# A nanobody against a toxin, substitution by substitution

The target was a toxin, or possibly one domain of it.

Target sequence: MAELFDLDLLDGDDPFEIDVQAAHLFKHPRLGIADIHEVWASDPMFYPAKLPAHWLMVAEVHGQVLMVPLAPTRDANPAKCRPIGCYQASNHLADQYRRDR

Starting nanobody, numbered sequentially along the chain: QVQLQESGGGLVQAGGSLRLSCAASGYTFGIRIMGWYRQAPGKEREFVAAITSSGRTYYADSVKGRFTISRDNAKNTVYLQMNSLKPEDTAVYYCAALQRVSGVSSYYWGQGTQVTVSS

Here is the predicted structure of the unmutated complex.
């Protein structure tokens, strides 16, 4: 039913729409906006996600496999996507990433 | 490496229409999407409309039904037909293109064209 946004249309230099006023919604005490950018810079793998996310962006950063759920922008801009959070990947997802990288 | 030149801006009365054009030149291989953004004084640049090389279109909610984006592949040109213009549409309109070559993506921007909608 829902079509996933096209990752190939993202602006590789500035791919994220991050609402600085909503940054407090990233409730992991050690993971924030900077970690999202590091995942992007670490040659990530992308897996389909459950709505409202379209993609899980996954990479190993400083010895941890991190997962960033990505949704489309609120303004329909195809050049950006909206990170919903940043989390340590589950063991299952981390194993999948390590097999696929 | 890609140059974008906008044209068609100007002064128009509310309810009127304008047609913007953006021509791409230089090394245009690998352009995946072209589109329009706008910036009013004191505001952030915002997305307006885009069209992919396959013809898929995207529109911001604020312009749906009033603006139409189209493309002439033979001229490497995109057009923005703006109907039912409102004073809130007043902004500098920028053309943008995403080029992707050998896995490297780059966004290019035009210099902008002023659209002023008077009440």
């Amino acid at each position: 039913m829902a079509e996933l946004f096209d990752l190939d249309l993202l602006d590789g230099d500035d791919p994220f729409e991050i609402d600085v006023q909503a940054a407090h919604l990233f409730k992991h005490p050690r993971l924030g906006i900077a970690d999202i950018h590091e995942v992007w810079a670490s040659d990530p793998m992308f897996y389909p996600a459950k709505l409202p996310a379209h993609w899980l962006m996954v990479a190993e950063v400083h010895g941890q496999v991190l997962m960033v759920p990505l949704a489309p922008t609120r303004d329909a801009n195809p050049a950006k996507c909206r990170p919903i959070g940043c989390y340590q990947a589950s063991n299952h997802l981390a194993d999948q990433y390590r097999r696929d990288r | 490496q890609v140059q974008l030149q906008e044209s068609g801006g100007g002064l128009v009365q509310a309810g009127g229409s304008l047609r913007l054009s953006c021509a791409a030149s230089g090394y245009t291989f690998g352009i995946r999407i072209m589109g329009w953004y706008r910036q009013a004084p004191g505001k952030e640049r915002e997305f307006v409309a885009a069209i992919t090389s396959s013809g898929r279109t995207y529109y911001a909610d604020s312009v749906k039904g009033r603006f139409t984006i189209s493309r002439d592949n033979a001229k490497n040109t995109v057009y923005l037909q703006m109907n039912s213009l409102k004073p809130e549409d007043t902004a500098v309109y920028y053309c943008a293109a995403l080029q992707r070559v050998s896995g490297v993506s780059s966004y290019y921007w035009g210099q902008g064209t002023q659209v002023t909608v008077s009440s």

All structures and binding changes described here were predicted by computation, not observed in an experiment.

## Step 1: Y107G

Y107G was examined first, and predicted binding was essentially unaffected. In the binder's CDR3, Y107 had rested against target D11 and A79. Glycine made no lasting contact, but binder L98 gained one with D11, which may have compensated. The starting design remained the reference, the best design so far.

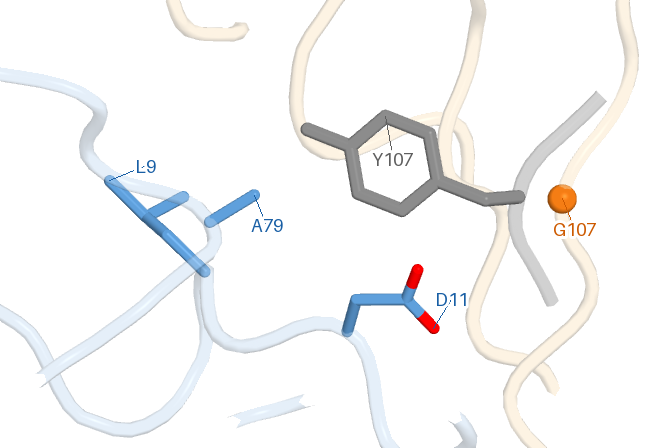
Y107G near target L9, D11 and A79, with the old side chain in gray, the new residue in orange and target residues in blue. Each close-up shows one of several predicted models, with close polar atoms joined by dashes; a bond that most other predictions lack is treated as absent in the text.

## Step 2: R56H

R56H, in the binder's CDR2, disfavored binding in the prediction. R56 had formed a salt bridge with target E3, and the variant could not be placed reliably. Histidine, shorter and mostly uncharged, was probably a poor partner for that carboxylate. Arginine was retained.

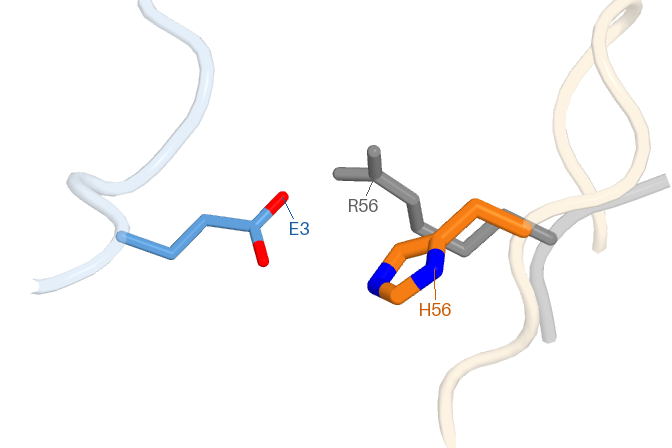
R56H beside target E3.

## Step 3: I33G

The verdict on I33G was improved predicted binding. In CDR1, I33 had lain against target L9 and P78, whereas glycine had no persistent contact. Hydrogen bonds appeared in CDR3 instead: binder S105 to target G12, backbone to backbone, binder S106 to target D13, and binder Y107 to the backbone of target L9. Removing the branched side chain may have let the partners settle differently. This variant became the reference.

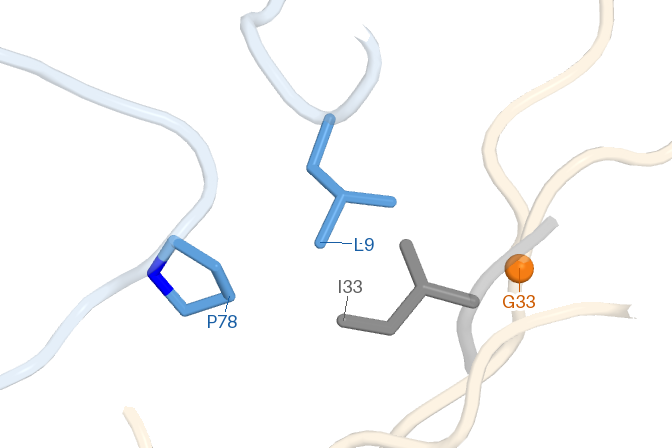
I33G with target L9 and P78.

## Step 4: S53W/Y107D

The S53W/Y107D variant was predicted to bind far worse and was dropped. Binder S53, in CDR2, had made no regular contact, while Y107 had engaged target L9, D11 and A79. No dependable complex emerged. Aspartate may have repelled D11, but the bulky tryptophan could also have been responsible.

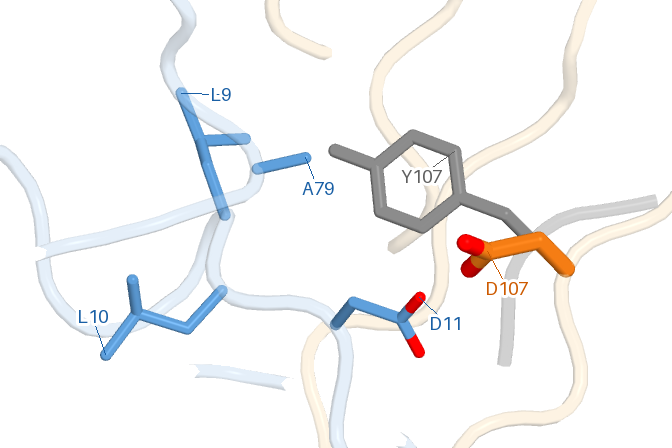
Y107D laid onto the reference pose, with target L9, L10, D11 and A79.

## Step 5: Y107T

When Y107T was examined alone, computed binding was greatly diminished, and the reference stood. The variant's position on the target was uncertain. With glycine at binder position 33, the interface may have depended on the tyrosine's packing against target D11 and A79 and its hydrogen bond to the L9 backbone.

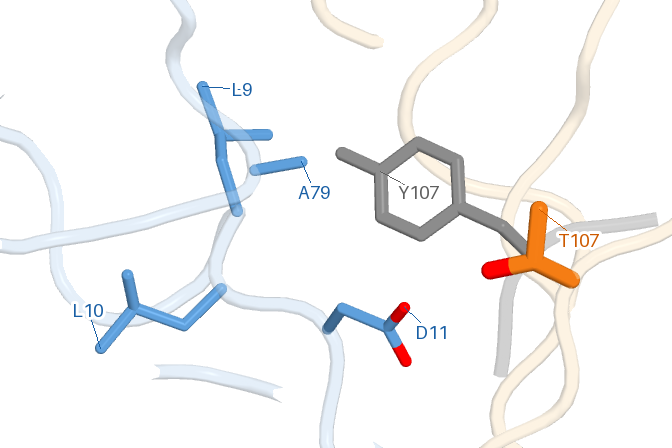
Y107T laid onto the reference pose, with target L9, L10, D11 and A79.

## Step 6: L98Y

L98Y, in CDR3, strongly disfavored predicted binding and was not kept. Binder L98 had made a nonpolar contact with target L9. The variant yielded no trustworthy pose, so crowding by the larger, more rigid tyrosine was only a plausible explanation.

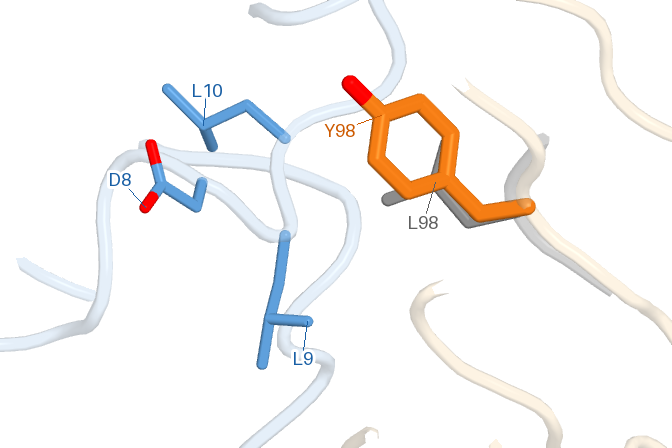
L98Y superimposed on the reference pose, with target D8, L9 and L10.

## Step 7: Y58F/Y107W

Y58F/Y107W was judged an impaired binder in the prediction and was set aside. In CDR2, F58 still lay against target L9 and P78, and binder W107 preserved the tyrosine's contacts with target L9, D11 and A79. The unchanged contacts did not explain the loss, and neither substitution could be singled out.

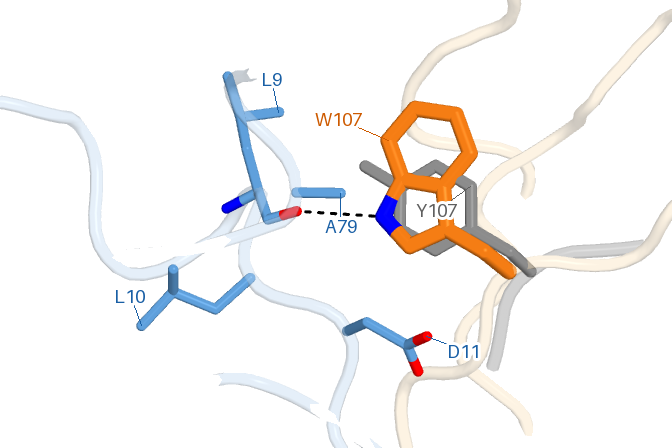
Y107W with target L9, L10, D11 and A79.

## Step 8: F29D/Y107M

The F29D/Y107M variant was dropped, its expected binding being far weaker. Binder F29, in CDR1, had no stable contact with the target, and the variant found no well-defined placement. Losing the tyrosine beside target L9, D11 and A79 was a likely cause, by analogy with step 5, although this pair did not isolate it.

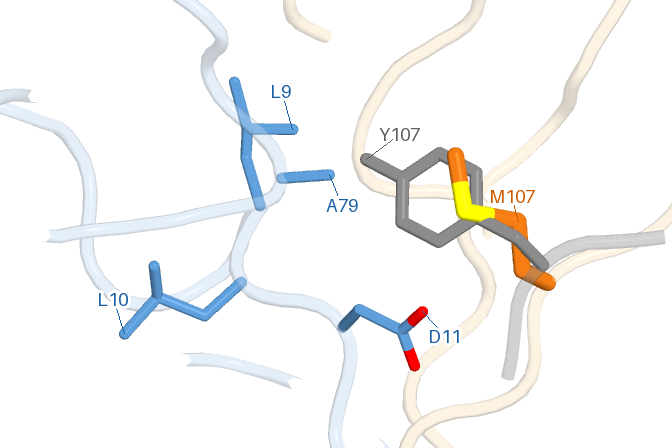
Y107M with target L9, L10, D11 and A79.

## Step 9: G33L/Y107T

G33L and Y107T were examined together, and predicted binding was greatly enhanced. Where glycine had offered no steady contact, binder L33 nestled against target P78 and A79. Binder T107 exchanged the tyrosine's contacts for a hydrogen bond to target D11. Binder A50 and L98 gained contacts with P78 and D11, respectively, while the hydrogen bonds from S105 and S106 disappeared.

Y107T alone had been very damaging, so its effect depended on position 33. Leucine may have taken over the packing at A79, leaving a small polar residue sufficient beside D11. Both substitutions entered the reference.

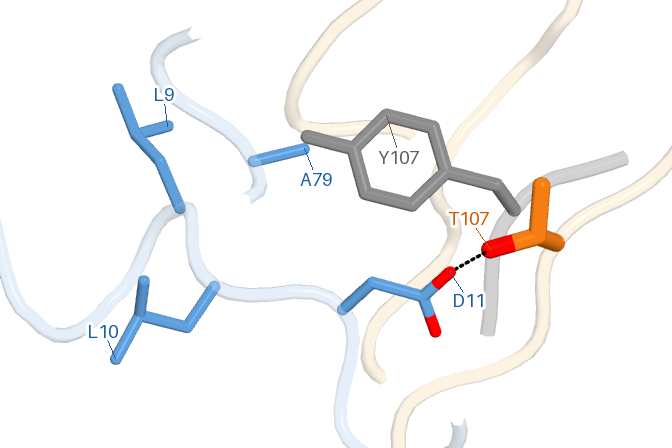
Y107T with target L9, L10, D11 and A79.

## Step 10: T52S

T52S, in CDR2, had a neutral influence on modelled binding. Serine touched target L9 as threonine had, and binder L33 also reached L9. The threonine methyl group thus seemed dispensable, but with nothing gained, the reference kept T52.

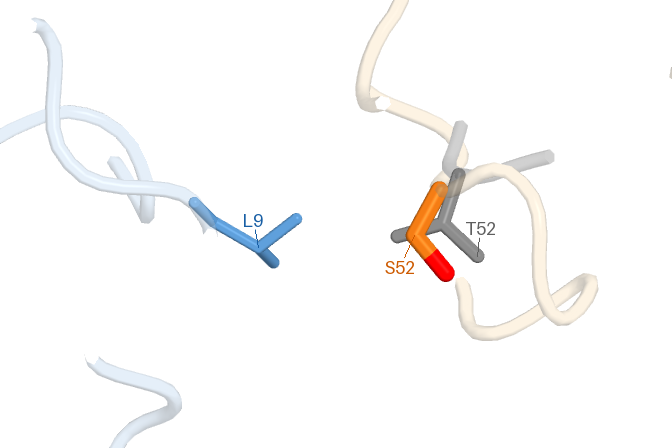
T52S beside target L9.

## Step 11: R32S

The predicted verdict on R32S was an equivalent binder. In CDR1, R32 had formed a salt bridge with target D8, whereas serine only grazed target L9. That bridge apparently contributed little, as can happen when pairing charges barely repays their loss of water. The reference was unchanged.

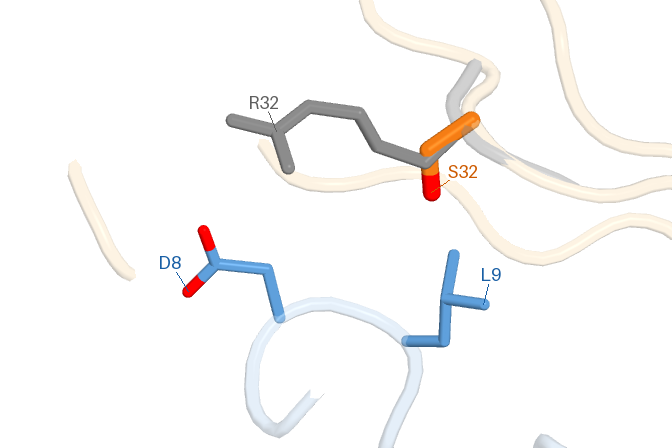
R32S with target D8 and L9.

## Step 12: A50L/Y58V

The A50L/Y58V variant was computed to bind far worse and was discarded. Both CDR2 residues had adjoined target P78, and Y58 had also covered target L9. No reliable arrangement was found. Leucine may have crowded the proline, or valine may have failed to replace the broad aromatic surface.

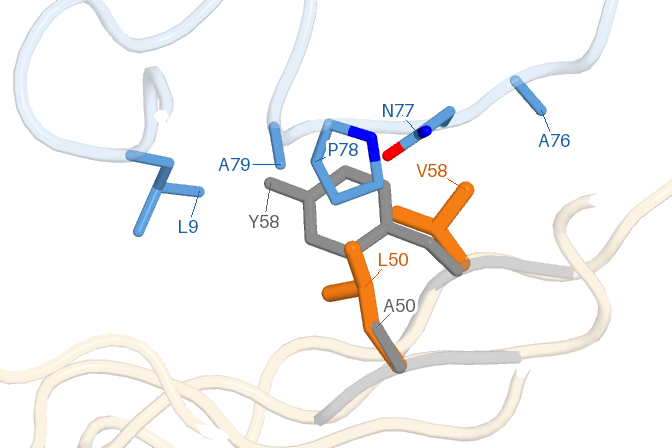
A50L/Y58V laid onto the reference pose, with target L9, A76, N77, P78 and A79.

## Step 13: R56H/L98E

R56H/L98E was examined next; predicted binding was sharply diminished, and the pair was rejected. Binder R56 had paired with target E3, and binder L98 had lain against target L9 and D11. The variant's pose was unresolved. R56H had already been unfavorable alone, and glutamate may have added an unwelcome charge near D11.

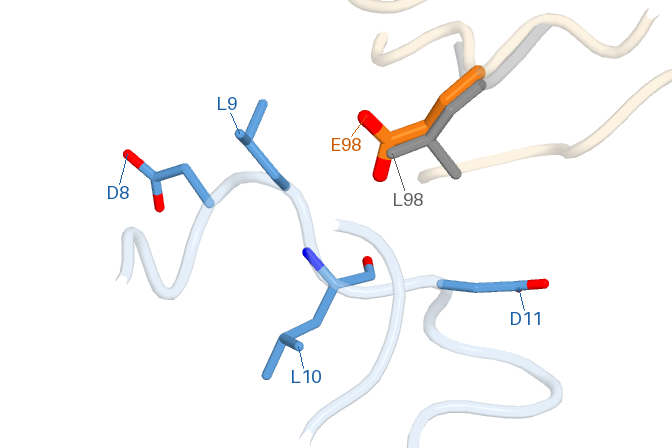
L98E superimposed on the reference pose, with target D8, L9, L10 and D11.

## Step 14: R56Y

R56Y strongly disfavored computed binding and was not carried forward. The binder could no longer be positioned with confidence. Tyrosine offered size and a hydroxyl group but no positive charge, so losing the salt bridge to target E3 was again a likely cause.

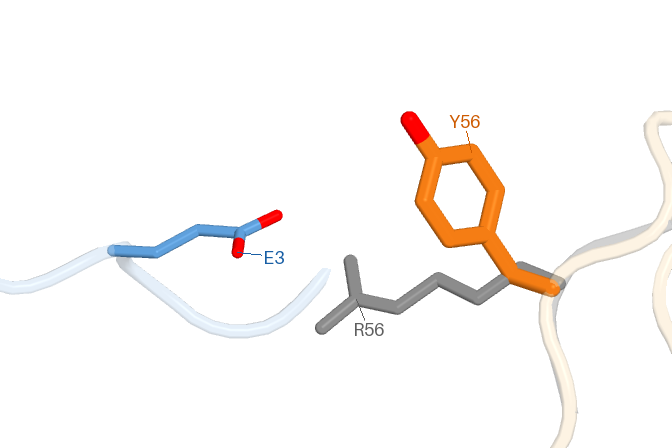
R56Y laid onto the reference pose, with target E3.

## Step 15: R56N

R56N was assessed as an impaired binder in the prediction. The short, neutral asparagine made no sustained contact with target E3 or any other target residue. Together with the histidine and tyrosine variants, this suggested that the site needed arginine's charge and reach. R56 stayed.

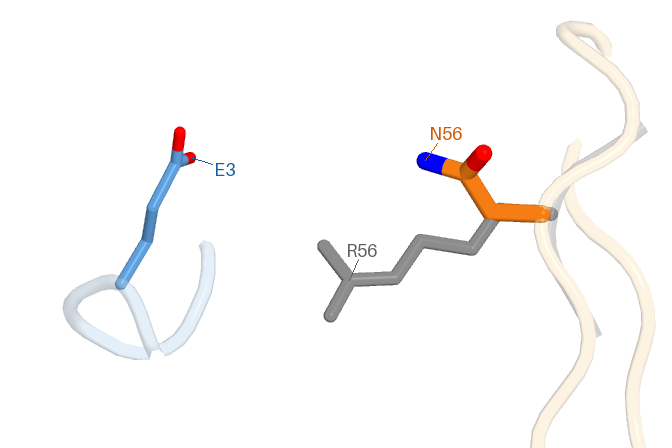
R56N beside target E3.

## Step 16: Y58T/L98I

The Y58T/L98I variant was dropped for weaker predicted binding. Binder T58 gained a hydrogen bond to the backbone of target A76 but gave up the packing against L9 and P78. Binder I98 kept target D11 and touched A79 in place of L9. Both positions thus released L9, which may have caused the loss, though their shares could not be separated.

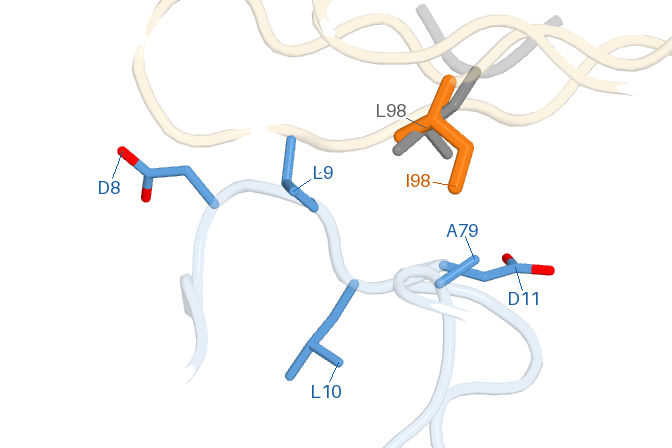
L98I with target D8, L9, L10, D11 and A79.

## Step 17: R32E/A50V

When R32E/A50V was examined, modelled binding was greatly diminished, and the reference stood. Binder E32 lost the salt bridge and merely brushed target D8. Binder V50 still met target P78, and binder L33 gained contact with target L9. Since R32S had been tolerated, the missing bridge was an unlikely explanation by itself. Repulsion from D8 and excess bulk at P78 were both possible.

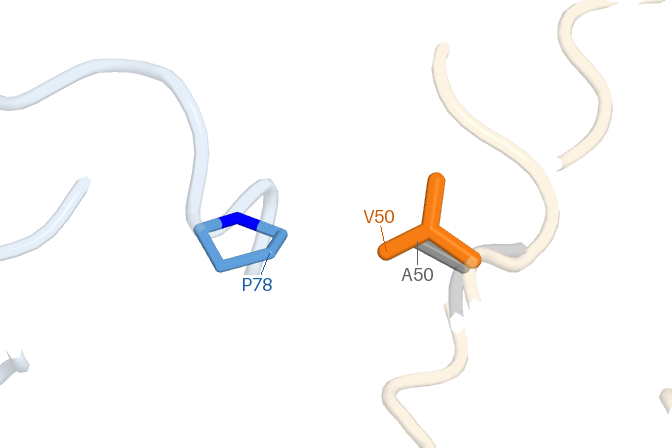
A50V beside target P78.

## Step 18: F29D

F29D, in CDR1, favored predicted binding and entered the reference. Neither phenylalanine nor aspartate held a contact with the target. Elsewhere, binder S105 and S106 regained their hydrogen bonds to target G12 and D13, while binder R32 lost its bridge to target D8. The effect was presumably indirect, perhaps through loop conformation, and the contacts did not reveal its route.

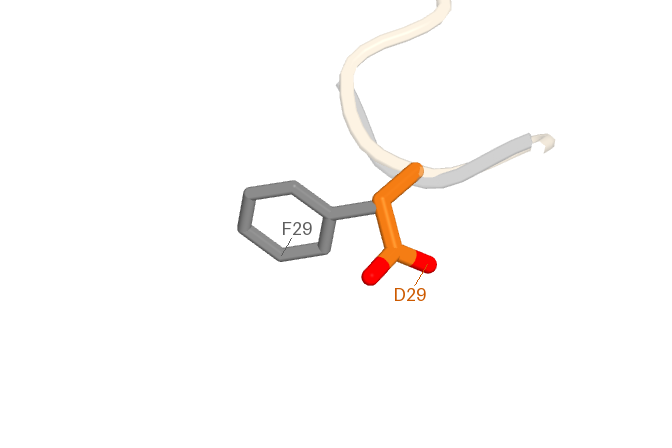
F29D, with no target residue close enough to be drawn.

## The resulting design

The best design overall carried F29D/I33L/Y107T relative to the start. It was predicted to bind far better than the starting nanobody, and its interface was modelled with confidence.

Final sequence: QVQLQESGGGLVQAGGSLRLSCAASGYTDGIRLMGWYRQAPGKEREFVAAITSSGRTYYADSVKGRFTISRDNAKNTVYLQMNSLKPEDTAVYYCAALQRVSGVSSTYWGQGTQVTVSS

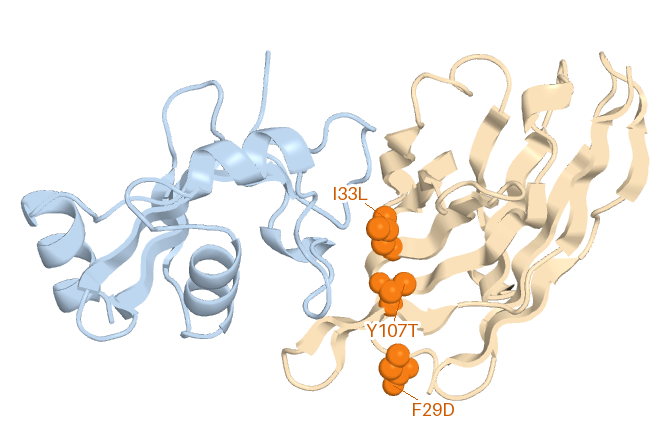
The final complex, with the target in pale blue, the binder in pale orange and the side chains of F29D/I33L/Y107T as orange spheres.

## What the target wanted from a binder

The predictions favored nonpolar cover for target L9 and P78. Binder Y58 spanned both, T52 and L98 met L9, and L33, A50 and framework F47 met P78. Serine served equally well at 52. Framework Y37 hydrogen-bonded to target N77, though neither framework residue was varied.

Around this core, the predictions favored arginine at binder position 56, facing target E3, and hydrogen bonds from CDR3 residues S105, S106 and T107 to target G12, D13 and D11. Threonine at 107 suited a binder with leucine at 33, but not one with glycine there. Aspartate at 29 helped in the L33/T107 setting, and the salt bridge from R32 was expendable.

The predictions argued against neutral replacements for R56 and against tyrosine at 98. Other replacements for L98 or Y58, larger residues at 50 and glutamate at 32 were also disfavored, although only ever in pairs, which left their individual costs uncertain.